Side-chain changes in a minibinder against an OsmC family peroxiredoxin

The target is an OsmC family peroxiredoxin from Candidatus Lokiarchaeota, or possibly one domain of it: MKFHITMHQNITDQPSENVLNRVNTIYVRNDLQPITIQLPIGYNGPKNDEGLEIYHTPEDLYLGALSGCLFTTFSVVASNSNFRYDNLEIQTEGIMDVVDDVKMMTEIHQTITLTIPAGSNPKKAQRILEIAEKRCPLANSVKTKIINDYRVKINQ

The starting binder has 74 residues: MTPAERFADLEARMRSVLAKAERGPTDALEREGLDLLTQMTAMAPHWTPEEKAVFLRVLDRYVDLFEGHAPVEN

The site is a helical surface of the target, with V77, N80 and S81 on one side and a largely basic stretch from K123 to R135 on the other. A strand running from Y150 to I154 lies nearby. The binder's second helix rests on target I131, K134 and R135, and its third on K123, K124 and R127. Below, residues numbered up to 74 belong to the binder and all higher numbers to the target.

All structures and effects come from prediction, and real binding may differ. Each variant is built on and compared with the reference, the best design so far, which at first is the starting binder.

The first variant changes H to R at position 69, in the binder's C-terminal tail, and is predicted to be neutral. Histidine and arginine alike only graze target R127, so the added charge seems to matter little here. The mutation is not kept.

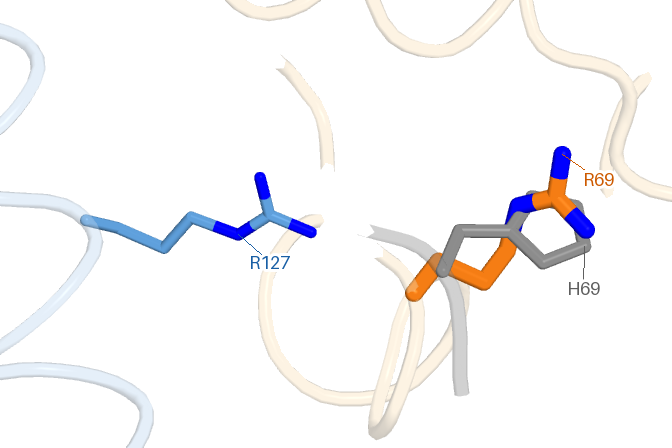
H to R at position 69 near R127, with the old side chain gray, the new one orange and target residues blue. The close-ups each come from a single predicted structure, whose polar contacts are dashed; a bond that most other predictions lack is treated as absent in the text.

V to A at position 63, in the third helix, is predicted to impair binding severely. Valine packs against target K123, K124 and R127, whose long aliphatic stems can serve as a nonpolar surface. Alanine reaches only the lysines, and binder T41 also loses its hydrogen bond to R135. In this setting the smaller side chain probably leaves the interface underpacked, and valine stays.

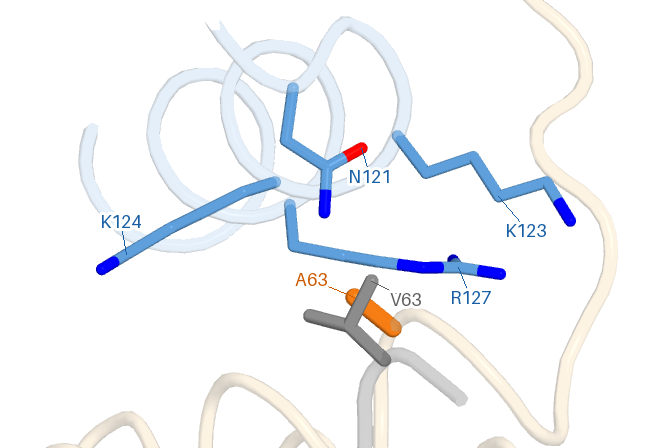
V to A at position 63, with target K123, K124 and R127.

With L to T at position 37, in the second helix, the binder is predicted to bind far more weakly. Leucine makes only glancing contact with target I131, yet the variant cannot be placed reliably on the target. Threonine is shorter, more polar and less suited to a helix, so the cost may lie in the binder's own structure. Leucine is retained.

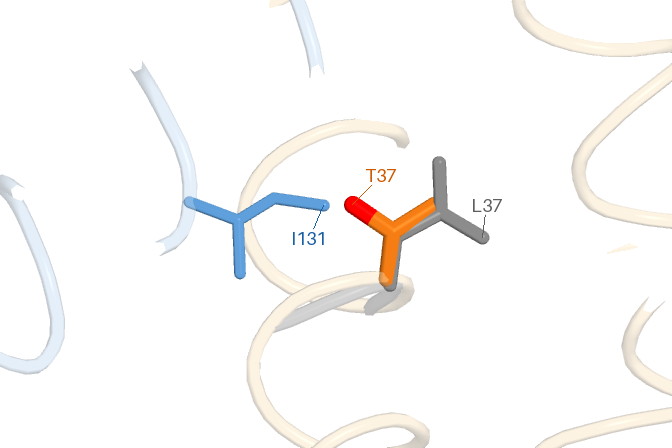
L to T at position 37, overlaid on the reference pose beside target I131.

Changing D to F at position 60, in the third helix, is predicted to be strongly deleterious. Aspartate forms a salt bridge with target K124, and with phenylalanine no dependable binding mode emerges. A bulky, uncharged ring is presumably a poor partner for this lysine-rich patch. The reference is unchanged.

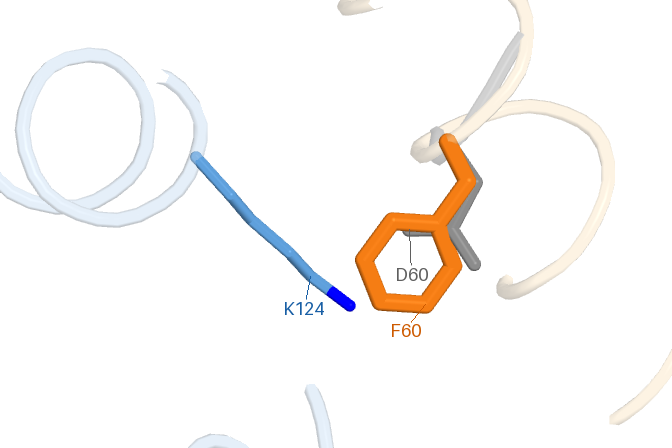
D to F at position 60, overlaid on the reference pose beside target K124.

The next variant combines T to V at position 41, F to L at 55 and F to L at 66, and is predicted to bind more weakly. Valine, in the second helix, adds packing on target V77 but lacks the hydroxyl with which threonine bonds to R135. L55 remains marginal to the interface, and L66 keeps the backbone hydrogen bond to R127. The missing polar contact is one plausible cause among the three changes, and none is kept.

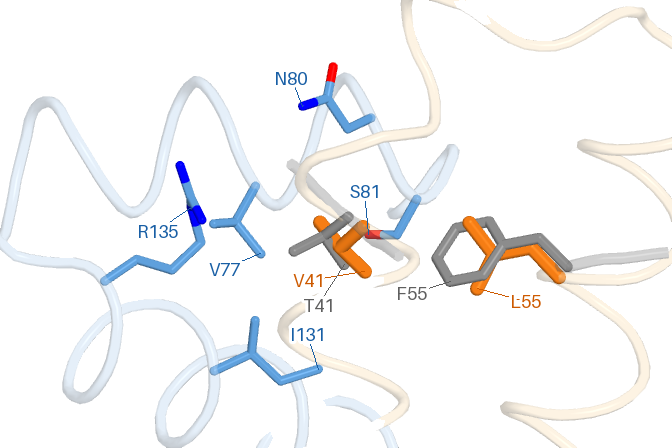
T to V at position 41 and F to L at 55, with target V77, N80, S81, I131 and R135.

Together, T to N at position 41, V to A at 63 and E to P at 67 are predicted to improve binding. An amide can both donate and accept hydrogen bonds, and N41 preserves threonine's contacts while bonding to target S81 and the backbone of V77, on which it also packs. A63 touches only K124, but P67, just beyond the third helix, stays on K123 and gains a backbone hydrogen bond to R127. Binder L59 now packs on I128, and the backbone of H69 bonds to Q126.

The alanine that is unfavorable alone is thus accommodated in this company, although the credit cannot be divided among the mutations. This variant becomes the reference, and its tail lies along the target strand.

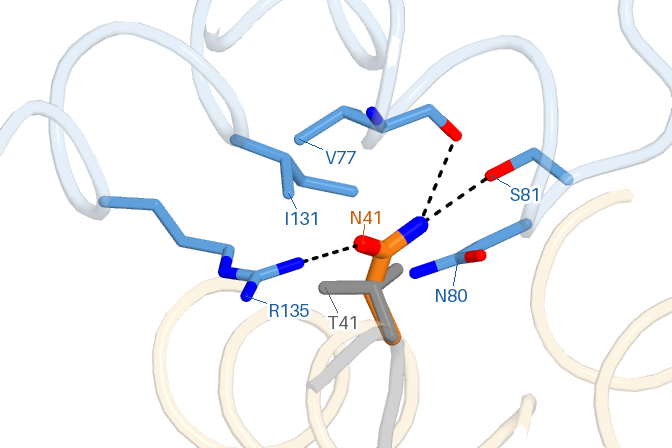
T to N at position 41, with target V77, N80, S81, I131 and R135.

In the tail, G to D at position 68, P to T at 71 and E to K at 73 are jointly predicted to impair binding. D68 has no lasting contact, and T71 gives up proline's packing on target R151 and backbone pairing with V152. K73 still pairs with V152, but no longer with I154, and brings a positive charge close to R151. Looser pairing and repulsion could both contribute. The reference stands.

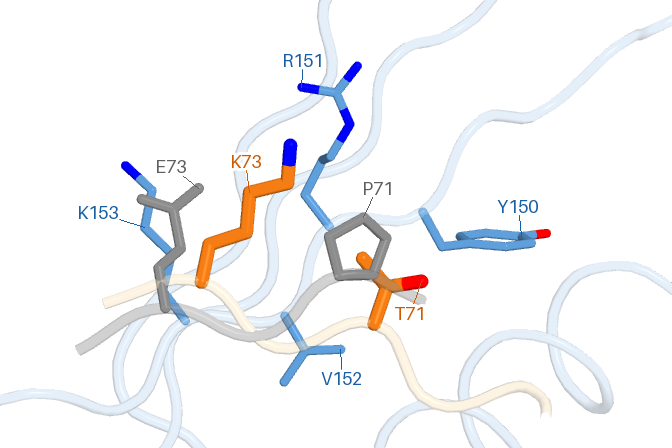
E to K at position 73 and P to T at 71, with target Y150, R151, V152 and K153.

A variant with F to V at position 66, just past the third helix, is predicted to bind more weakly. The backbone hydrogen bond to target R127 survives, but binder L59 leaves I128 and binder E30 sits near the like-charged E130. The ring may help position the binder's helices, an indirect role that valine would fill less well. Phenylalanine stays.

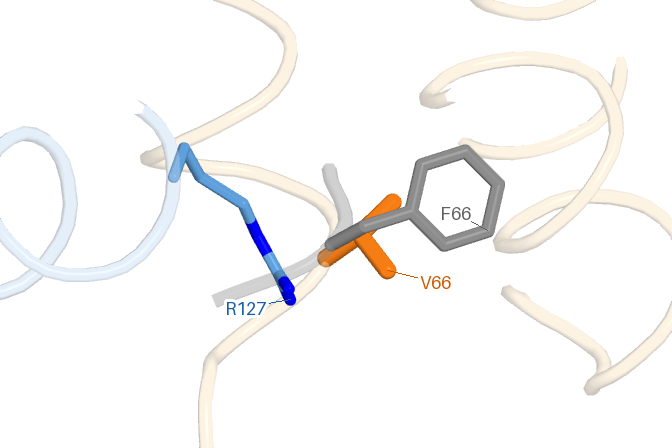
F to V at position 66, with target R127.

D to E at position 35 and A to S at 42, in the second helix, accompany E to R at 73 in a variant predicted to be strongly deleterious. Either acid at 35 only brushes target K134, while serine loses alanine's packing on R135. R73 lies against P122 and I154 instead of pairing with the strand, and the backbone bonds from P67 to R127 and from H69 and A70 to Q126 disappear. A displaced tail is a likely part of the cost, and the variant is discarded.

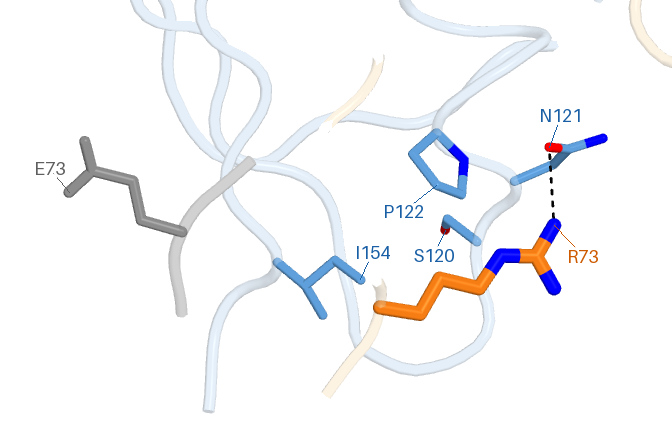
E to R at position 73 near target P122 and I154, with the reference binder overlaid on the variant's pose.

Replacing D with F at position 64, in the third helix, is predicted to weaken binding greatly. Aspartate has no persistent target contact in this reference, so the contacts do not explain why the variant lacks a reliable pose. Negative charge near target K123 may help even without a fixed partner. Aspartate is retained.

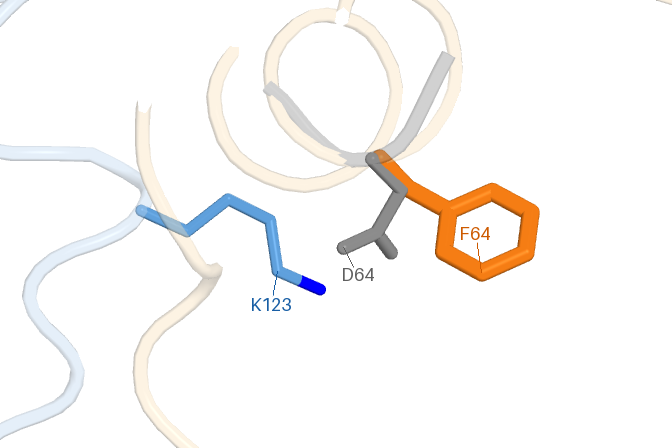
D to F at position 64, overlaid on the reference pose beside target K123.

The combination of F to H at position 55, L to Y at 56 and P to D at 71 is predicted to be deleterious. In the third helix, H55 gains a hydrogen bond to target R135, and Y56 trades packing on S81 and N82 for V77 and N80, also bonding to the latter. However, the binder shifts, T38 leaves K134 and R135, and D71 loses proline's hold on the strand. The new bonds apparently do not repay these losses, and the mutations are dropped.

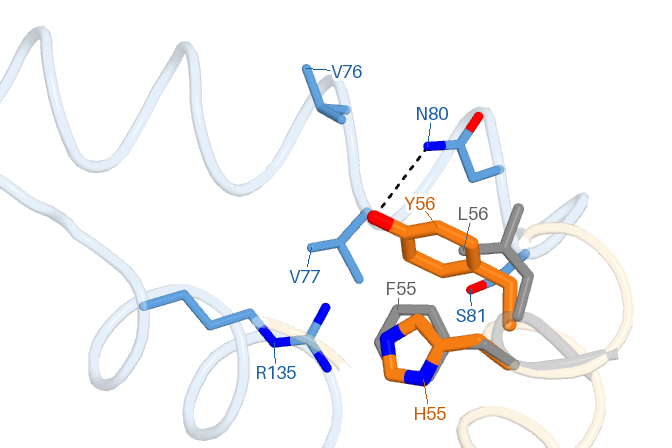
L to Y at position 56 and F to H at 55 near target V77, N80, S81 and R135, with the reference binder overlaid on the variant's pose.

With A to K at position 44, F to R at 66 and E to D at 73, the design is predicted to bind much more weakly. K44, in the second helix, packs on target N80, but nearby N41 loses its hydrogen bonds to V77, N80 and S81. R66 no longer holds R127, and D73 falls out of backbone pairing with the strand despite keeping its charge. With losses so widespread, no single mutation can be blamed, and none is carried forward.

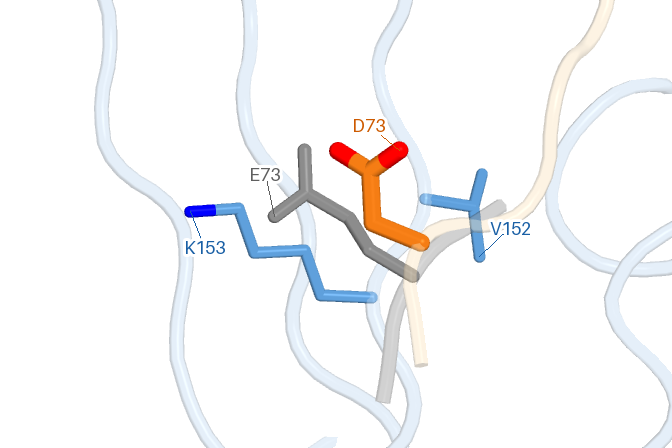
E to D at position 73, with target V152 and K153.

F to W at position 7, in the first helix, is predicted to be beneficial. Neither ring makes steady contact with the target. Instead, binder A44 and W47 come to pack on target N80, and the N41 side chain bonds to it. Meanwhile N41 gives up its backbone bond to N80 and its bond to V77, and T38 leaves R135. The larger ring may adjust the packing of the binder's helices and hence the face they present. This variant becomes the reference.

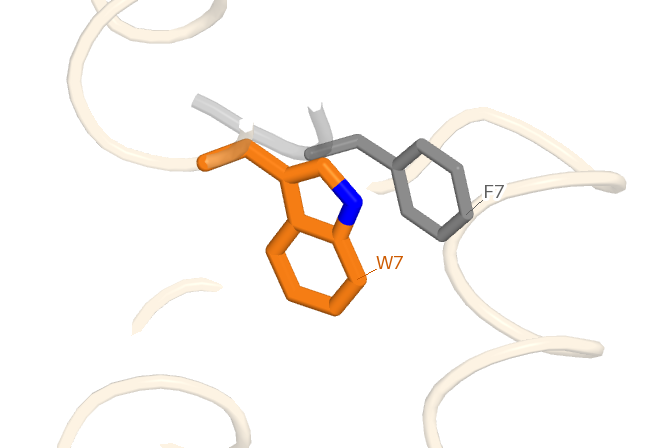
F to W at position 7, with no target residue close enough to be drawn.

Mutating D to L at position 60 is predicted to impair binding severely. In this reference the aspartate forms its salt bridge with target K123, and the leucine variant finds no convincing pose. Since leucine fares like phenylalanine, loss of the carboxylate seems a better explanation than ring bulk. Aspartate stays.

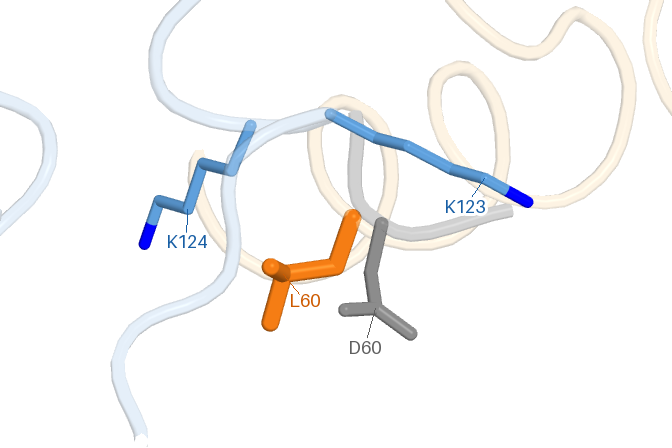
D to L at position 60, overlaid on the reference pose beside target K123 and K124.

The variant with F to Q at position 66 is predicted to bind more weakly. The backbone bond to target R127 persists, and T38 merely replaces A42 against R135, so the contacts offer little explanation. As with valine, the ring may be missed for structural reasons. The mutation is not adopted.

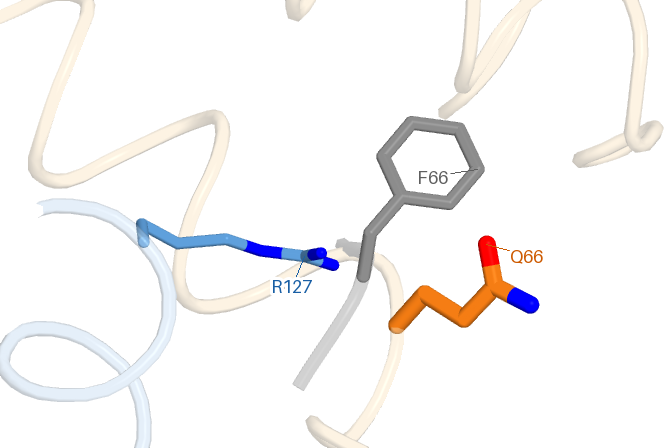
F to Q at position 66, with target R127.

Y to I at position 62, A to Q at 70 and N to F at 74 are together predicted to be strongly deleterious. I62, in the third helix, still packs on target R127, and F74 adds packing on I154 and Q156. Q70 bonds to the backbone of Y150 but loses alanine's packing on that residue, and the backbones of positions 69 and 70 both release Q126. A small residue at 70 may let the tail lie closer, though this variant does not isolate that effect. The reference is unchanged.

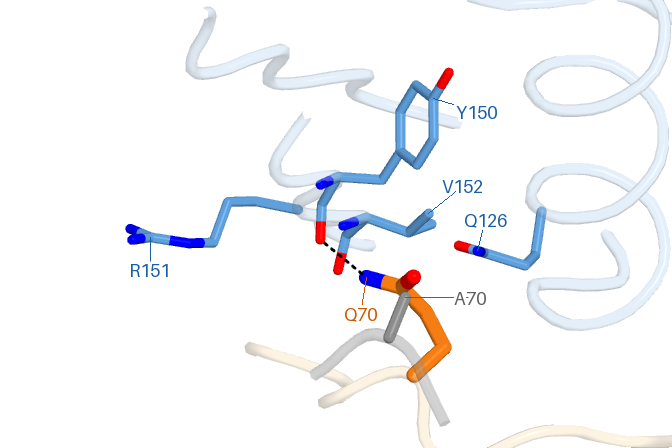
A to Q at position 70, with target Q126, Y150, R151 and V152.

A variant carrying W to H at position 47, F to E at 66 and N to Q at 74 is predicted to bind far more weakly. In the loop after the second helix, the smaller H47 loses tryptophan's packing on target N80. E66 loses the bond to R127 despite its complementary charge, Q74 makes no lasting contact, and H69 and A70 come away from Q126. Both flanks of the interface appear to loosen, and the variant is set aside.

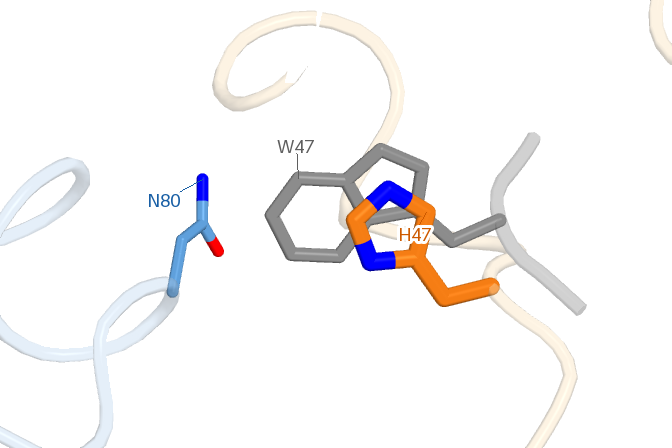
W to H at position 47, with target N80.

V to T at position 72, in the tail, is predicted to impair binding greatly. Valine packs on target P122 and I154, whereas threonine only skims V152, and H69 loses its backbone bond to Q126. The two side chains are nearly the same shape, which suggests that a hydroxyl in place of a methyl is poorly tolerated on this nonpolar patch. Valine is retained.

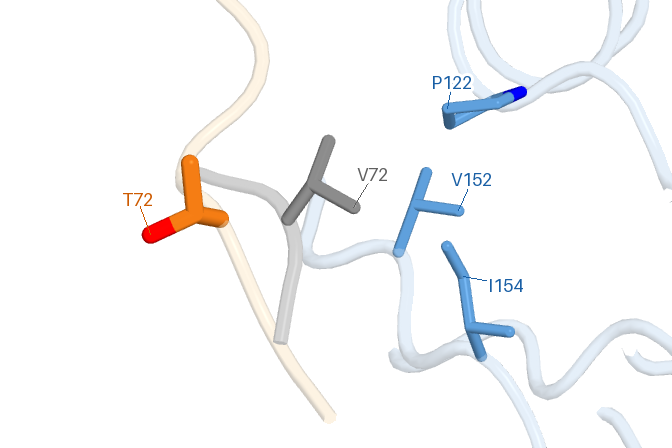
V to T at position 72, with target P122, V152 and I154.

Combining D to Y at position 35, F to L at 55 and D to N at 60 is predicted to weaken binding sharply. Y35 and L55 lose the faint contacts of their predecessors, and N60 exchanges the salt bridge with target K123 for a hydrogen bond to K124. N41 rearranges its bonds, while T38 leaves K134 and W47 leaves N80. The result fits a need for negative charge at 60, though the other mutations may contribute. None is kept.

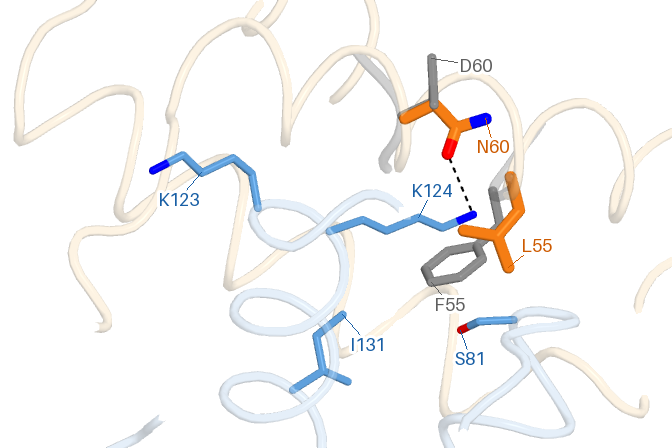
D to N at position 60 and F to L at 55, with target S81, K123, K124 and I131.

The best design carries F to W at position 7, T to N at 41, V to A at 63 and E to P at 67. Its interface is modelled with confidence, and it is predicted to bind far more tightly than the starting binder: MTPAERWADLEARMRSVLAKAERGPTDALEREGLDLLTQMNAMAPHWTPEEKAVFLRVLDRYADLFPGHAPVEN

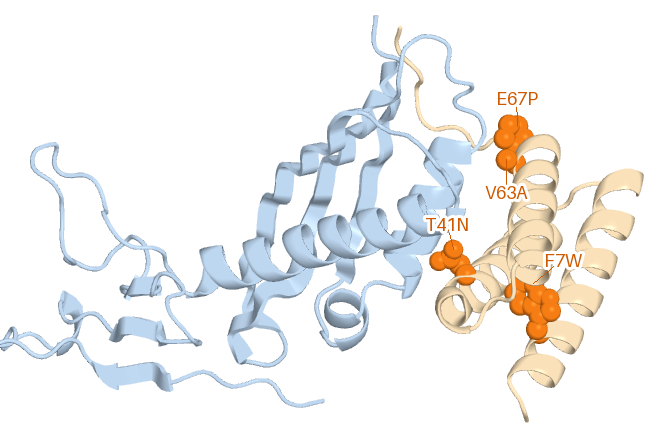
The final complex, with the target pale blue, the binder pale orange and side chains that differ from the start as orange spheres.

Against this target, the predictions favor a binder that meets the basic helix with acids: D60 and D64 pair with target K123, and E30 with R127. Nonpolar packing accompanies these charges, with L34 on E130 and K134, L59 on K124 and I128, and Y62 on R127. At position 41 they favor a polar side chain, here an asparagine that bonds to N80 and R135 while packing on V77 and I131, with W47 also resting on N80. Alanine at 63 is favored only in the company of N41 and P67.

The tail is best left able to bond through its backbone to target Q126, V152 and I154, with A70 small, proline at 71, a nonpolar residue at 72 and glutamate at 73, although only position 72 among these is varied alone. W7, L37 and F66 are also preferred, probably for their support of the binder's shape. The predictions argue against hydrophobic replacements at 60 and 64, a hydroxyl at 72, loss of the ring at 66, and new side-chain contacts that come at the expense of the tail's backbone pairing.